Researcher: The target is a pyrin domain-containing protein from Ranoidea: MALSCKELIYSILKELRELNFREFKVYLNDEGILTPYKHIPVADLERADRIDVPDLLIRHYTQQGALEVTLKLLEAIRETNLAEKLRSKLTSLGVQEQSAMEVR

The starting antibody Fv is: VH: QVQLQQPGTELVKPGASVKLSCKASGYTFTDFAMHWVKQRPGQGLEWIGHILPHNGNTNYNEKFKRMATLTVDKSSSTAYMQLSSLTSEDSAVYYCARAKPLSRHTMAYWGQGTSVTVSS VL: EIQMTQTTSSLSASLGDRVTISCRASQDIRNFLNWYQQKPDGTVKLLIYYTSRLQSGVPSRFSGSGSGTDYSLTISNLEQEDIATYFCQQGFRAPLTFGGGTKLEIK

The predicted pose of the binder on its target:
Amino acid sequence: MALSCKELIYSILKELRELNFREFKVYLNDEGILTPYKHIPVADLERADRIDVPDLLIRHYTQQGALEVTLKLLEAIRETNLAEKLRSKLTSLGVQEQSAMEVR
Amino acid sequence: QVQLQQPGTELVKPGASVKLSCKASGYTFTDFAMHWVKQRPGQGLEWIGHILPHNGNTNYNEKFKRMATLTVDKSSSTAYMQLSSLTSEDSAVYYCARAKPLSRHTMAYWGQGTSVTVSS
Amino acid sequence: EIQMTQTTSSLSASLGDRVTISCRASQDIRNFLNWYQQKPDGTVKLLIYYTSRLQSGVPSRFSGSGSGTDYSLTISNLEQEDIATYFCQQGFRAPLTFGGGTKLEIK
């Protein structure tokens, strides 16, 4: 069974240690890294956990944008192995890249 | 295949405005950011800004913010850049470029560029 | 704003050579470094993205490496069609910025 976009992002975020997850959230508020996507306001982030953040990403950026932002922010916090893990999942499920356009 | 069609040349008088077009085909126009880049003759590349066609969100290089305006027409899959109050320093080739999938700050597909000449 | 520097503005080499073009960022860009080729007719193509990933359709004689602030593009087995100007570009943070370019010529 294919994971939903939300479940896929969660499976990656739950592997972050707390300090790295906090840094991830700091970058979600960073306009220069996210543009032309708008950053997520601090009020929405400050109590958001690893279960909440995938929903926030999808609401703000849609499914394709949520995946892209996740990939970039993992690289920005130097979680290159997790970024590659997510990329590999997307590639091996060529349907996932197609499904990112269809999964609605 | 992805194509970005730009007119080849535009001749503009100093102080006037011009609206450059970039007609996209071969992909879903609203899915990818569109960038605009300036190159003066014999010079390097300068990023002007980009736009996300889905919602019209933009960001500009501060250097160009007062003179460049990015818009899109979703129905015709066309991106536009309006340049206002042109001077001879604005004579250049202007490229549109589409973002790479999953990497919005990487310019994967480029138009051929529009050569703008601001004549005295 | 992150400044990108290509200290070599022009480079001459022979067919079959291996050439390396350097690019330096004013701060850590977390490997968000792209390379573009501009042919003499003005045509621009993406070659390398995220430091070392080859864009589809680009010959494998092109490769990229680097980290932090220091990056390079390598062209092995230089061919006539590689006459072009090569630009690095950081994609970490807006405003997006390009290096000044390195013009490659064949002797």

How does it sit?

Modeller: Structures and outcomes here are all computed, not measured. H: and L: mark the antibody's chains, each numbered sequentially; unprefixed residues are the target's.

The heavy chain covers the Leu34 to Tyr37 loop and the helix bearing Leu67, Glu68 and Leu71. The light chain meets Gly32, Ile33, Lys72 and Glu75, with salt bridges to Asp30, Arg78 and Glu84. This design is our first baseline.

Researcher: The first round changes H: threonine 28 to alanine and H: leucine 102 to glutamine. H:Thr28 has no steady contact; H:Leu102 rests on Leu67, Glu68 and Leu71. Does predicted binding change?

Modeller: Yes, it weakens sharply, and no reliable pose emerges. Glutamine may suit those leucines poorly, though neither edit is isolated.

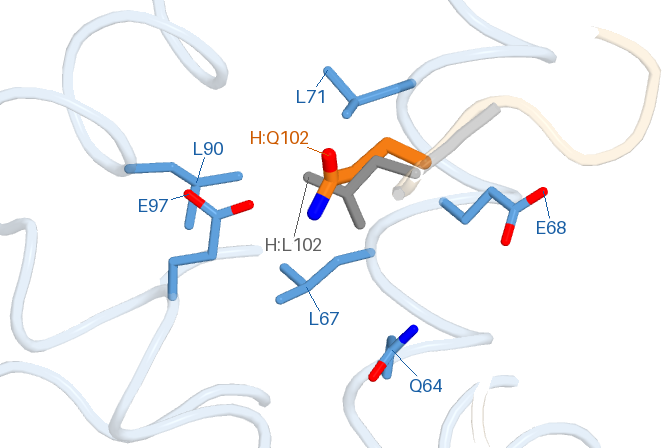
H: leucine 102 to glutamine, overlaid on the baseline pose near Leu67 and Leu71, with the old side chain gray, the new orange and target residues blue. The close-ups each come from a single predicted structure, whose polar contacts are dashed; the text follows the consensus of the predictions, so the two can differ.

Researcher: Take H: phenylalanine 32 to histidine and H: serine 103 to proline. The originals graze Gln64 and Glu68, respectively. Is predicted binding worse?

Modeller: Yes, far worse, with no dependable pose. Proline restricts the backbone and may distort this loop.

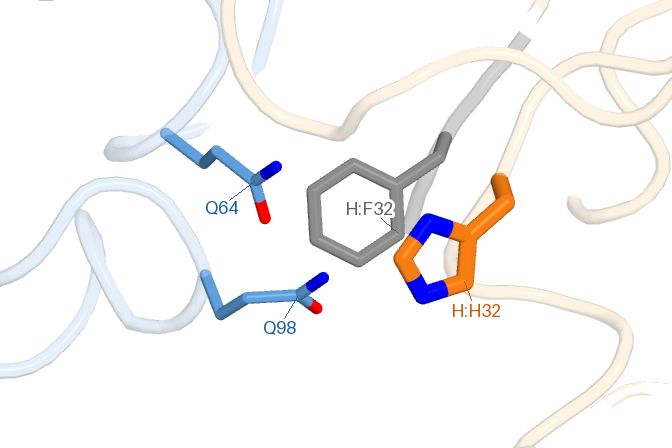
H: phenylalanine 32 to histidine, near Gln64 and Gln98.

Researcher: Now H: phenylalanine 32 to histidine comes with L: alanine 94 to serine. L:Ala94 hydrogen-bonds to Gly32, backbone to backbone. Is affinity gained or lost?

Modeller: It is predicted to rise, making this the baseline. L:Ser94 keeps that bond, H:His32 has no steady contact, and H:Arg104 loses contacts with Ile33 and Pro36 but also its proximity to like-charged Lys72. The gain has no clear explanation, though it points to proline as the previous round's problem.

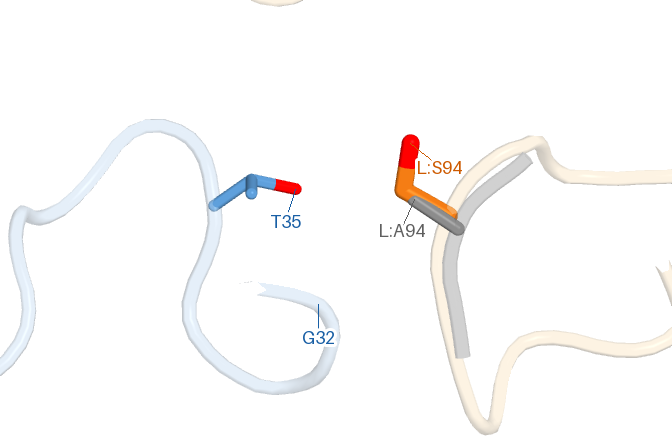
L: alanine 94 to serine, near Gly32 and Thr35.

Researcher: H: serine 103 to threonine, at the position grazing Glu68, and L: serine 56 to glycine, with no steady contact: keep or toss?

Modeller: Toss; modelled binding worsens greatly. H:Thr103 brushes Arg87, L:Gly56 makes no contact, and hydrogen bonds from H:His50 to Thr35 and H:Asn57 to Pro36 disappear. The branched threonine may shift the fit.

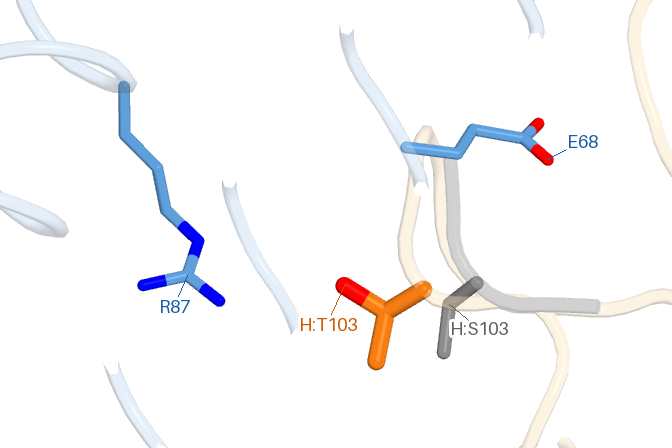
H: serine 103 to threonine, near Glu68 and Arg87.

Researcher: Do H: threonine 28 to isoleucine and L: arginine 93 to tryptophan affect binding? Only L:Arg93 has a steady contact, a salt bridge to Asp30.

Modeller: Yes, the prediction is much weaker. H:Ile28 stays unengaged, while L:Trp93 lies against Tyr27, Asp30, Gly32 and Ile33. That packing may not repay the lost charge pair.

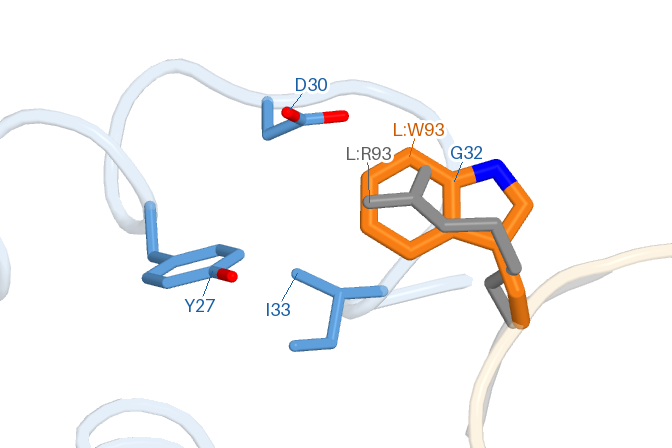
L: arginine 93 to tryptophan, near Tyr27, Asp30 and Ile33.

Researcher: Next come H: leucine 52 to glycine and L: arginine 30 to aspartate. H:Leu52 covers Pro36 and Tyr37; L:Arg30 hydrogen-bonds to Tyr27 and touches Ala76 and like-charged Arg78. Is this a worse binder?

Modeller: Yes, much worse in prediction, without a trustworthy pose. Aspartate could complement Arg78, but its shorter reach and glycine's missing side chain may cost more.

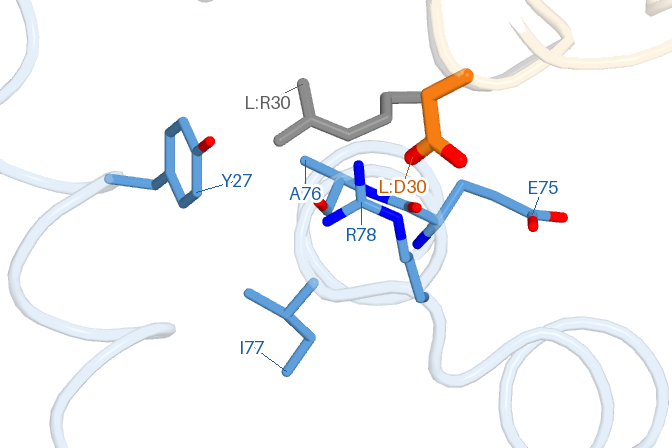
L: arginine 30 to aspartate, overlaid on the baseline pose near Tyr27 and Arg78.

Researcher: Consider H: arginine 104 to lysine and L: arginine 53 to leucine. H:Arg104 bonds to the Leu34 and Thr35 backbone, touches Tyr37 and pairs with Glu68; L:Arg53 pairs with Glu84. Does affinity rise or fall?

Modeller: Predicted affinity falls steeply, and the pose is uncertain. Lysine lacks arginine's flat hydrogen-bonding group, and leucine cannot form a salt bridge. Either could matter.

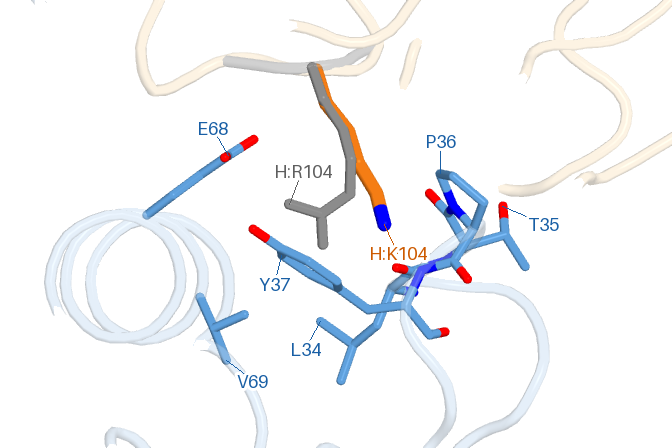
H: arginine 104 to lysine, overlaid on the baseline pose near Leu34, Thr35 and Glu68.

Researcher: L: tyrosine 50 to histidine and L: phenylalanine 92 to isoleucine? The tyrosine hydrogen-bonds to Glu75; the phenylalanine touches Ile33 and Ala76, its backbone bonding to Lys72. Keep or toss?

Modeller: Toss; computed binding is far poorer, with no settled pose. Isoleucine may not replace the flat ring against Ile33, and histidine may fall short of Glu75.

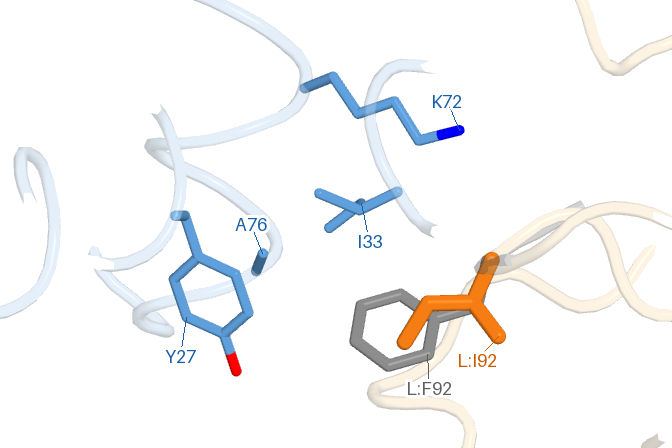
L: phenylalanine 92 to isoleucine, near Ile33 and Ala76.

Researcher: Do H: tyrosine 27 to lysine and L: tyrosine 50 to lysine do anything? Only the latter site has a steady partner, Glu75.

Modeller: Not really; predicted binding is about equal, so the baseline stays. H:Lys27 is unengaged, and L:Lys50 forms a salt bridge with Glu75, plausibly replacing the hydrogen bond.

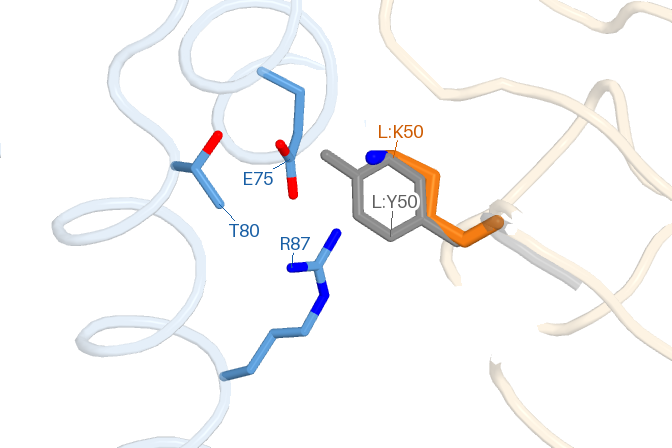
L: tyrosine 50 to lysine, near Glu75.

Researcher: Take H: histidine 50 to tryptophan and H: isoleucine 51 to arginine. H:His50 bonds to Thr35 and touches Pro36, which H:Ile51 grazes. Is binding worse?

Modeller: Yes, it is expected to be far worse, and no convincing pose forms. Two larger side chains may crowd this target loop.

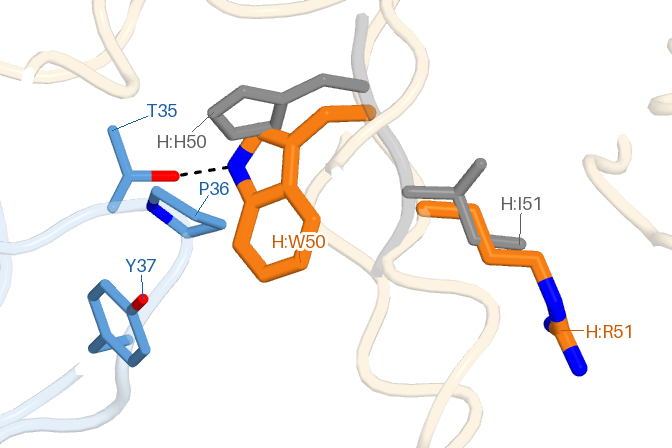
H: histidine 50 to tryptophan and H: isoleucine 51 to arginine, near Thr35 and Pro36.

Researcher: What happens to affinity with H: histidine 54 to serine and H: proline 101 to leucine? H:His54 has no steady contact; H:Pro101 touches Glu97.

Modeller: It improves in the prediction, and both edits join the baseline. H:Ser54 stays unengaged. H:Leu101 packs against Gln96 and Glu97 and makes a backbone hydrogen bond to Glu97, which also pairs with H:Arg98. L:Arg53 gains a salt bridge to Glu75 as L:Tyr50 loses its hydrogen bond there. Replacing proline frees a backbone NH, which may help.

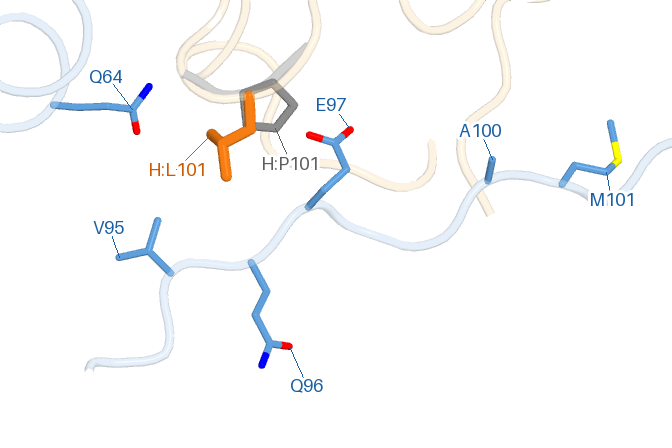
H: proline 101 to leucine, near Gln96 and Glu97.

Researcher: H: tyrosine 27 to phenylalanine and L: phenylalanine 92 to aspartate: keep or toss? H:Tyr27 now skims Gln98; L:Phe92 meets the target's Tyr27, Ile33 and Lys72.

Modeller: Toss; predicted binding drops greatly, leaving no reliable pose. A charge probably suits the nonpolar surface around Ile33 poorly.

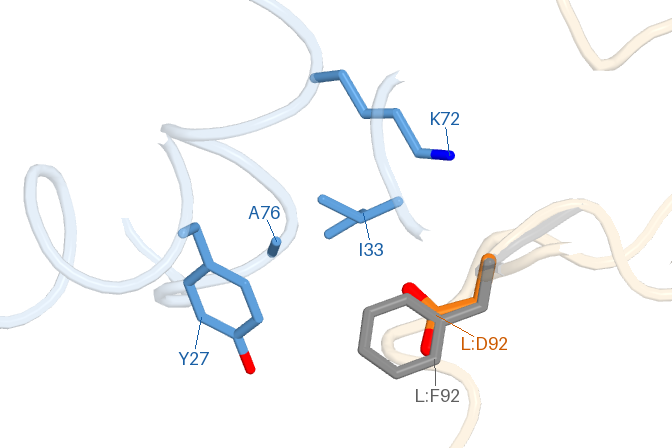
L: phenylalanine 92 to aspartate, overlaid on the baseline pose near Tyr27 and Ile33.

Researcher: Do H: asparagine 59 to histidine and H: arginine 104 to histidine alter binding? H:Asn59 touches Thr35; H:Arg104 still engages Leu34, Thr35, Tyr37 and Glu68.

Modeller: Yes, modelled binding strengthens, giving a new baseline. H:His59 still touches Thr35. H:His104 keeps the packing and the bonds to the Leu34 and Thr35 backbone, without the Glu68 salt bridge. H:His50 gains a bond to Thr35, and H:Leu102 one to Glu68. A flat hydrogen-bond donor may matter more than charge at H:104, though the edits share the credit.

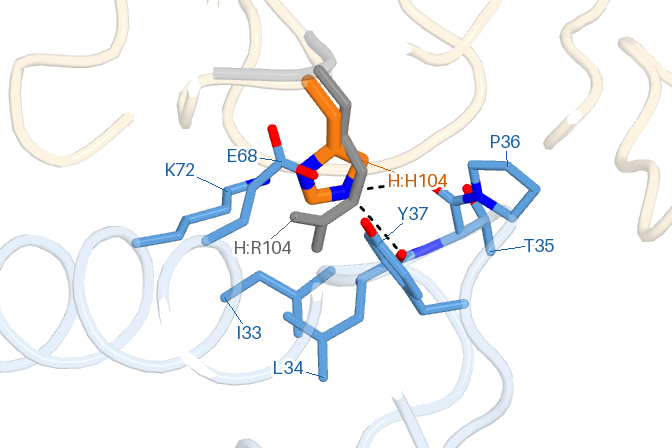
H: arginine 104 to histidine, near Leu34, Thr35, Tyr37 and Glu68.

Researcher: Now H: histidine 32 to leucine and H: histidine 105 to asparagine. H:His32 is unengaged; H:His105 touches Leu34 and bonds to Thr35 and Lys72. Is the result worse?

Modeller: Yes, predicted binding is worse. H:Leu32 grazes Gln64, and H:Asn105 only brushes Thr35 and Lys72. Asparagine seems too short to link them.

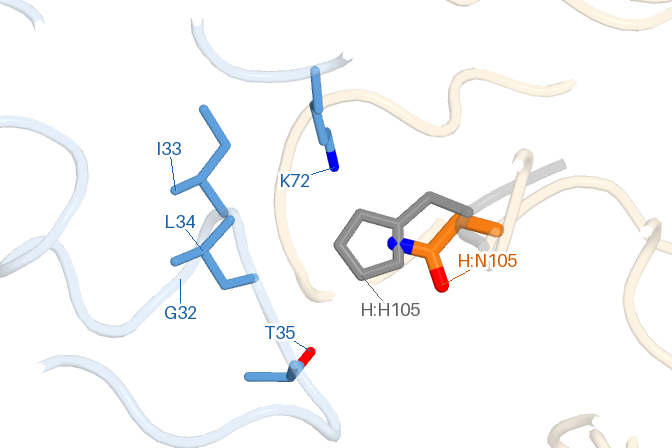
H: histidine 105 to asparagine, near Thr35 and Lys72.

Researcher: Do H: asparagine 57 to phenylalanine and L: serine 94 to asparagine gain or lose affinity? H:Asn57 touches Pro36; L:Ser94 bonds to Gly32 and Thr35, also packing against the latter.

Modeller: They lose a lot of predicted affinity. H:Phe57 meets Lys38 instead, L:Asn94 keeps its bonds but not the packing, and backbone bonds from H:Leu102 and H:Ser103 to Glu68 vanish. The added bulk may unseat the antibody.

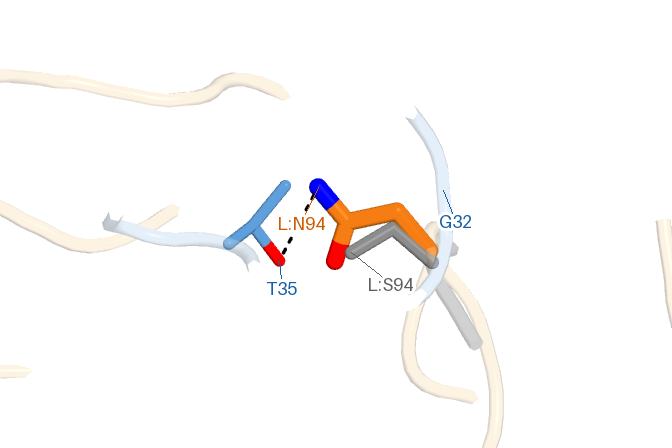
L: serine 94 to asparagine, near Gly32 and Thr35.

Researcher: H: glycine 26 to leucine, with no steady contact, and H: leucine 102 to valine, at the position covering Leu67, Glu68 and Leu71. Keep or toss?

Modeller: Toss; computed binding is much weaker. H:Leu26 skims the target's Val103, and H:Val102 touches only Glu68, without the backbone bond. Valine is nonpolar but apparently cannot reach the leucines.

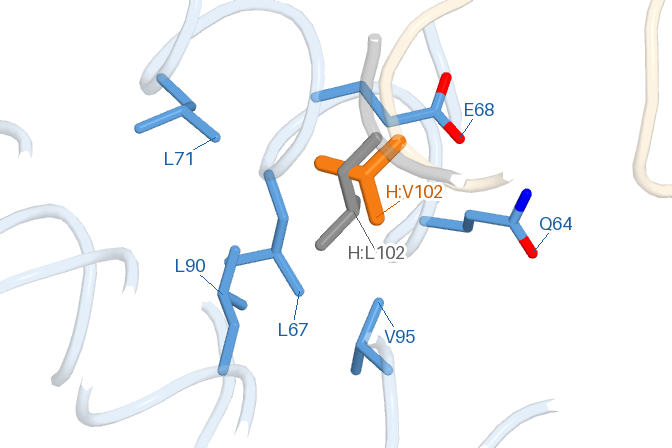
H: leucine 102 to valine, near Leu67, Glu68 and Leu71.

Researcher: Do H: lysine 100 to leucine and H: leucine 102 to aspartate change binding? H:Lys100 grazes Glu68 and Glu97; H:Leu102 sits as before.

Modeller: Yes, they are predicted to weaken it, so the baseline stands. H:Leu100 has no steady contact. H:Asp102 leaves the leucines for a salt bridge with Arg87, perhaps only partial compensation.

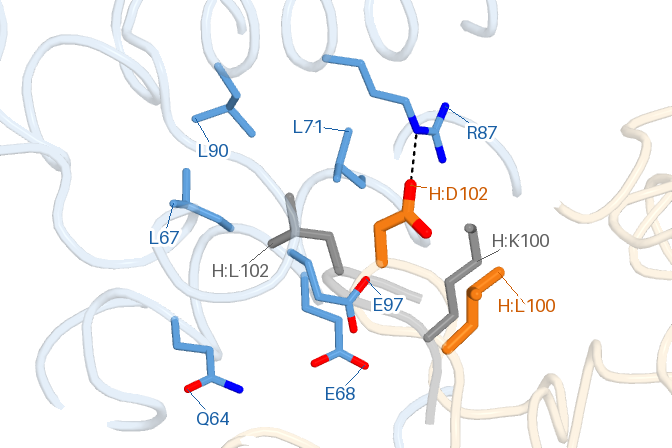
H: lysine 100 to leucine and H: leucine 102 to aspartate, near Leu71, Arg87 and Glu97.

Researcher: Which design is best overall?

Modeller: The one carrying H:His32, H:Ser54, H:His59, H:Leu101, H:His104 and L:Ser94. Its pose is confident, and its predicted binding far exceeds the starting design's: VH: QVQLQQPGTELVKPGASVKLSCKASGYTFTDHAMHWVKQRPGQGLEWIGHILPSNGNTHYNEKFKRMATLTVDKSSSTAYMQLSSLTSEDSAVYYCARAKLLSHHTMAYWGQGTSVTVSS VL: EIQMTQTTSSLSASLGDRVTISCRASQDIRNFLNWYQQKPDGTVKLLIYYTSRLQSGVPSRFSGSGSGTDYSLTISNLEQEDIATYFCQQGFRSPLTFGGGTKLEIK

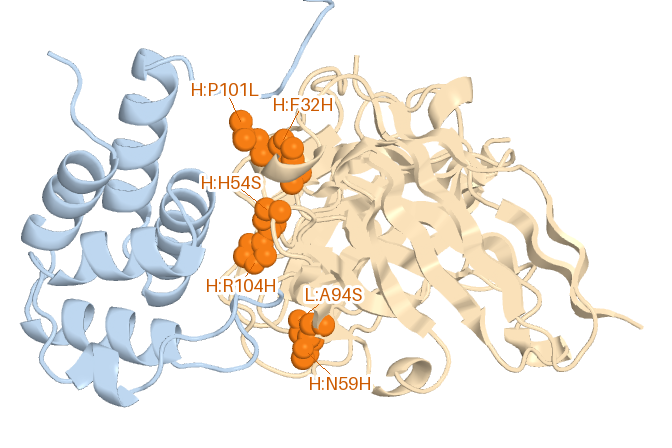
The final complex, with the target pale blue, the binder pale orange and changed side chains as orange spheres.

Researcher: What does this target want from a binder?

Modeller: Edits come in pairs, so single-position lessons are inferences. Along Leu34 to Tyr37, the predictions favor histidines at H:50, H:104 and H:105 for hydrogen bonding, leucine at H:52 for packing, and a small serine at L:94. They favor leucine at H:102 against Leu67 and Leu71, and at H:101 beside Gln96 and Glu97.

On the light chain, they favor an aromatic ring at L:92 against Ile33, arginine at L:93 for Asp30 and at L:30 for Tyr27, and tyrosine or lysine at L:50 facing Glu75.

They disfavor shorter or polar replacements at H:102 and L:92, proline or branching at H:103, and extra bulk at H:50, H:57 or L:94.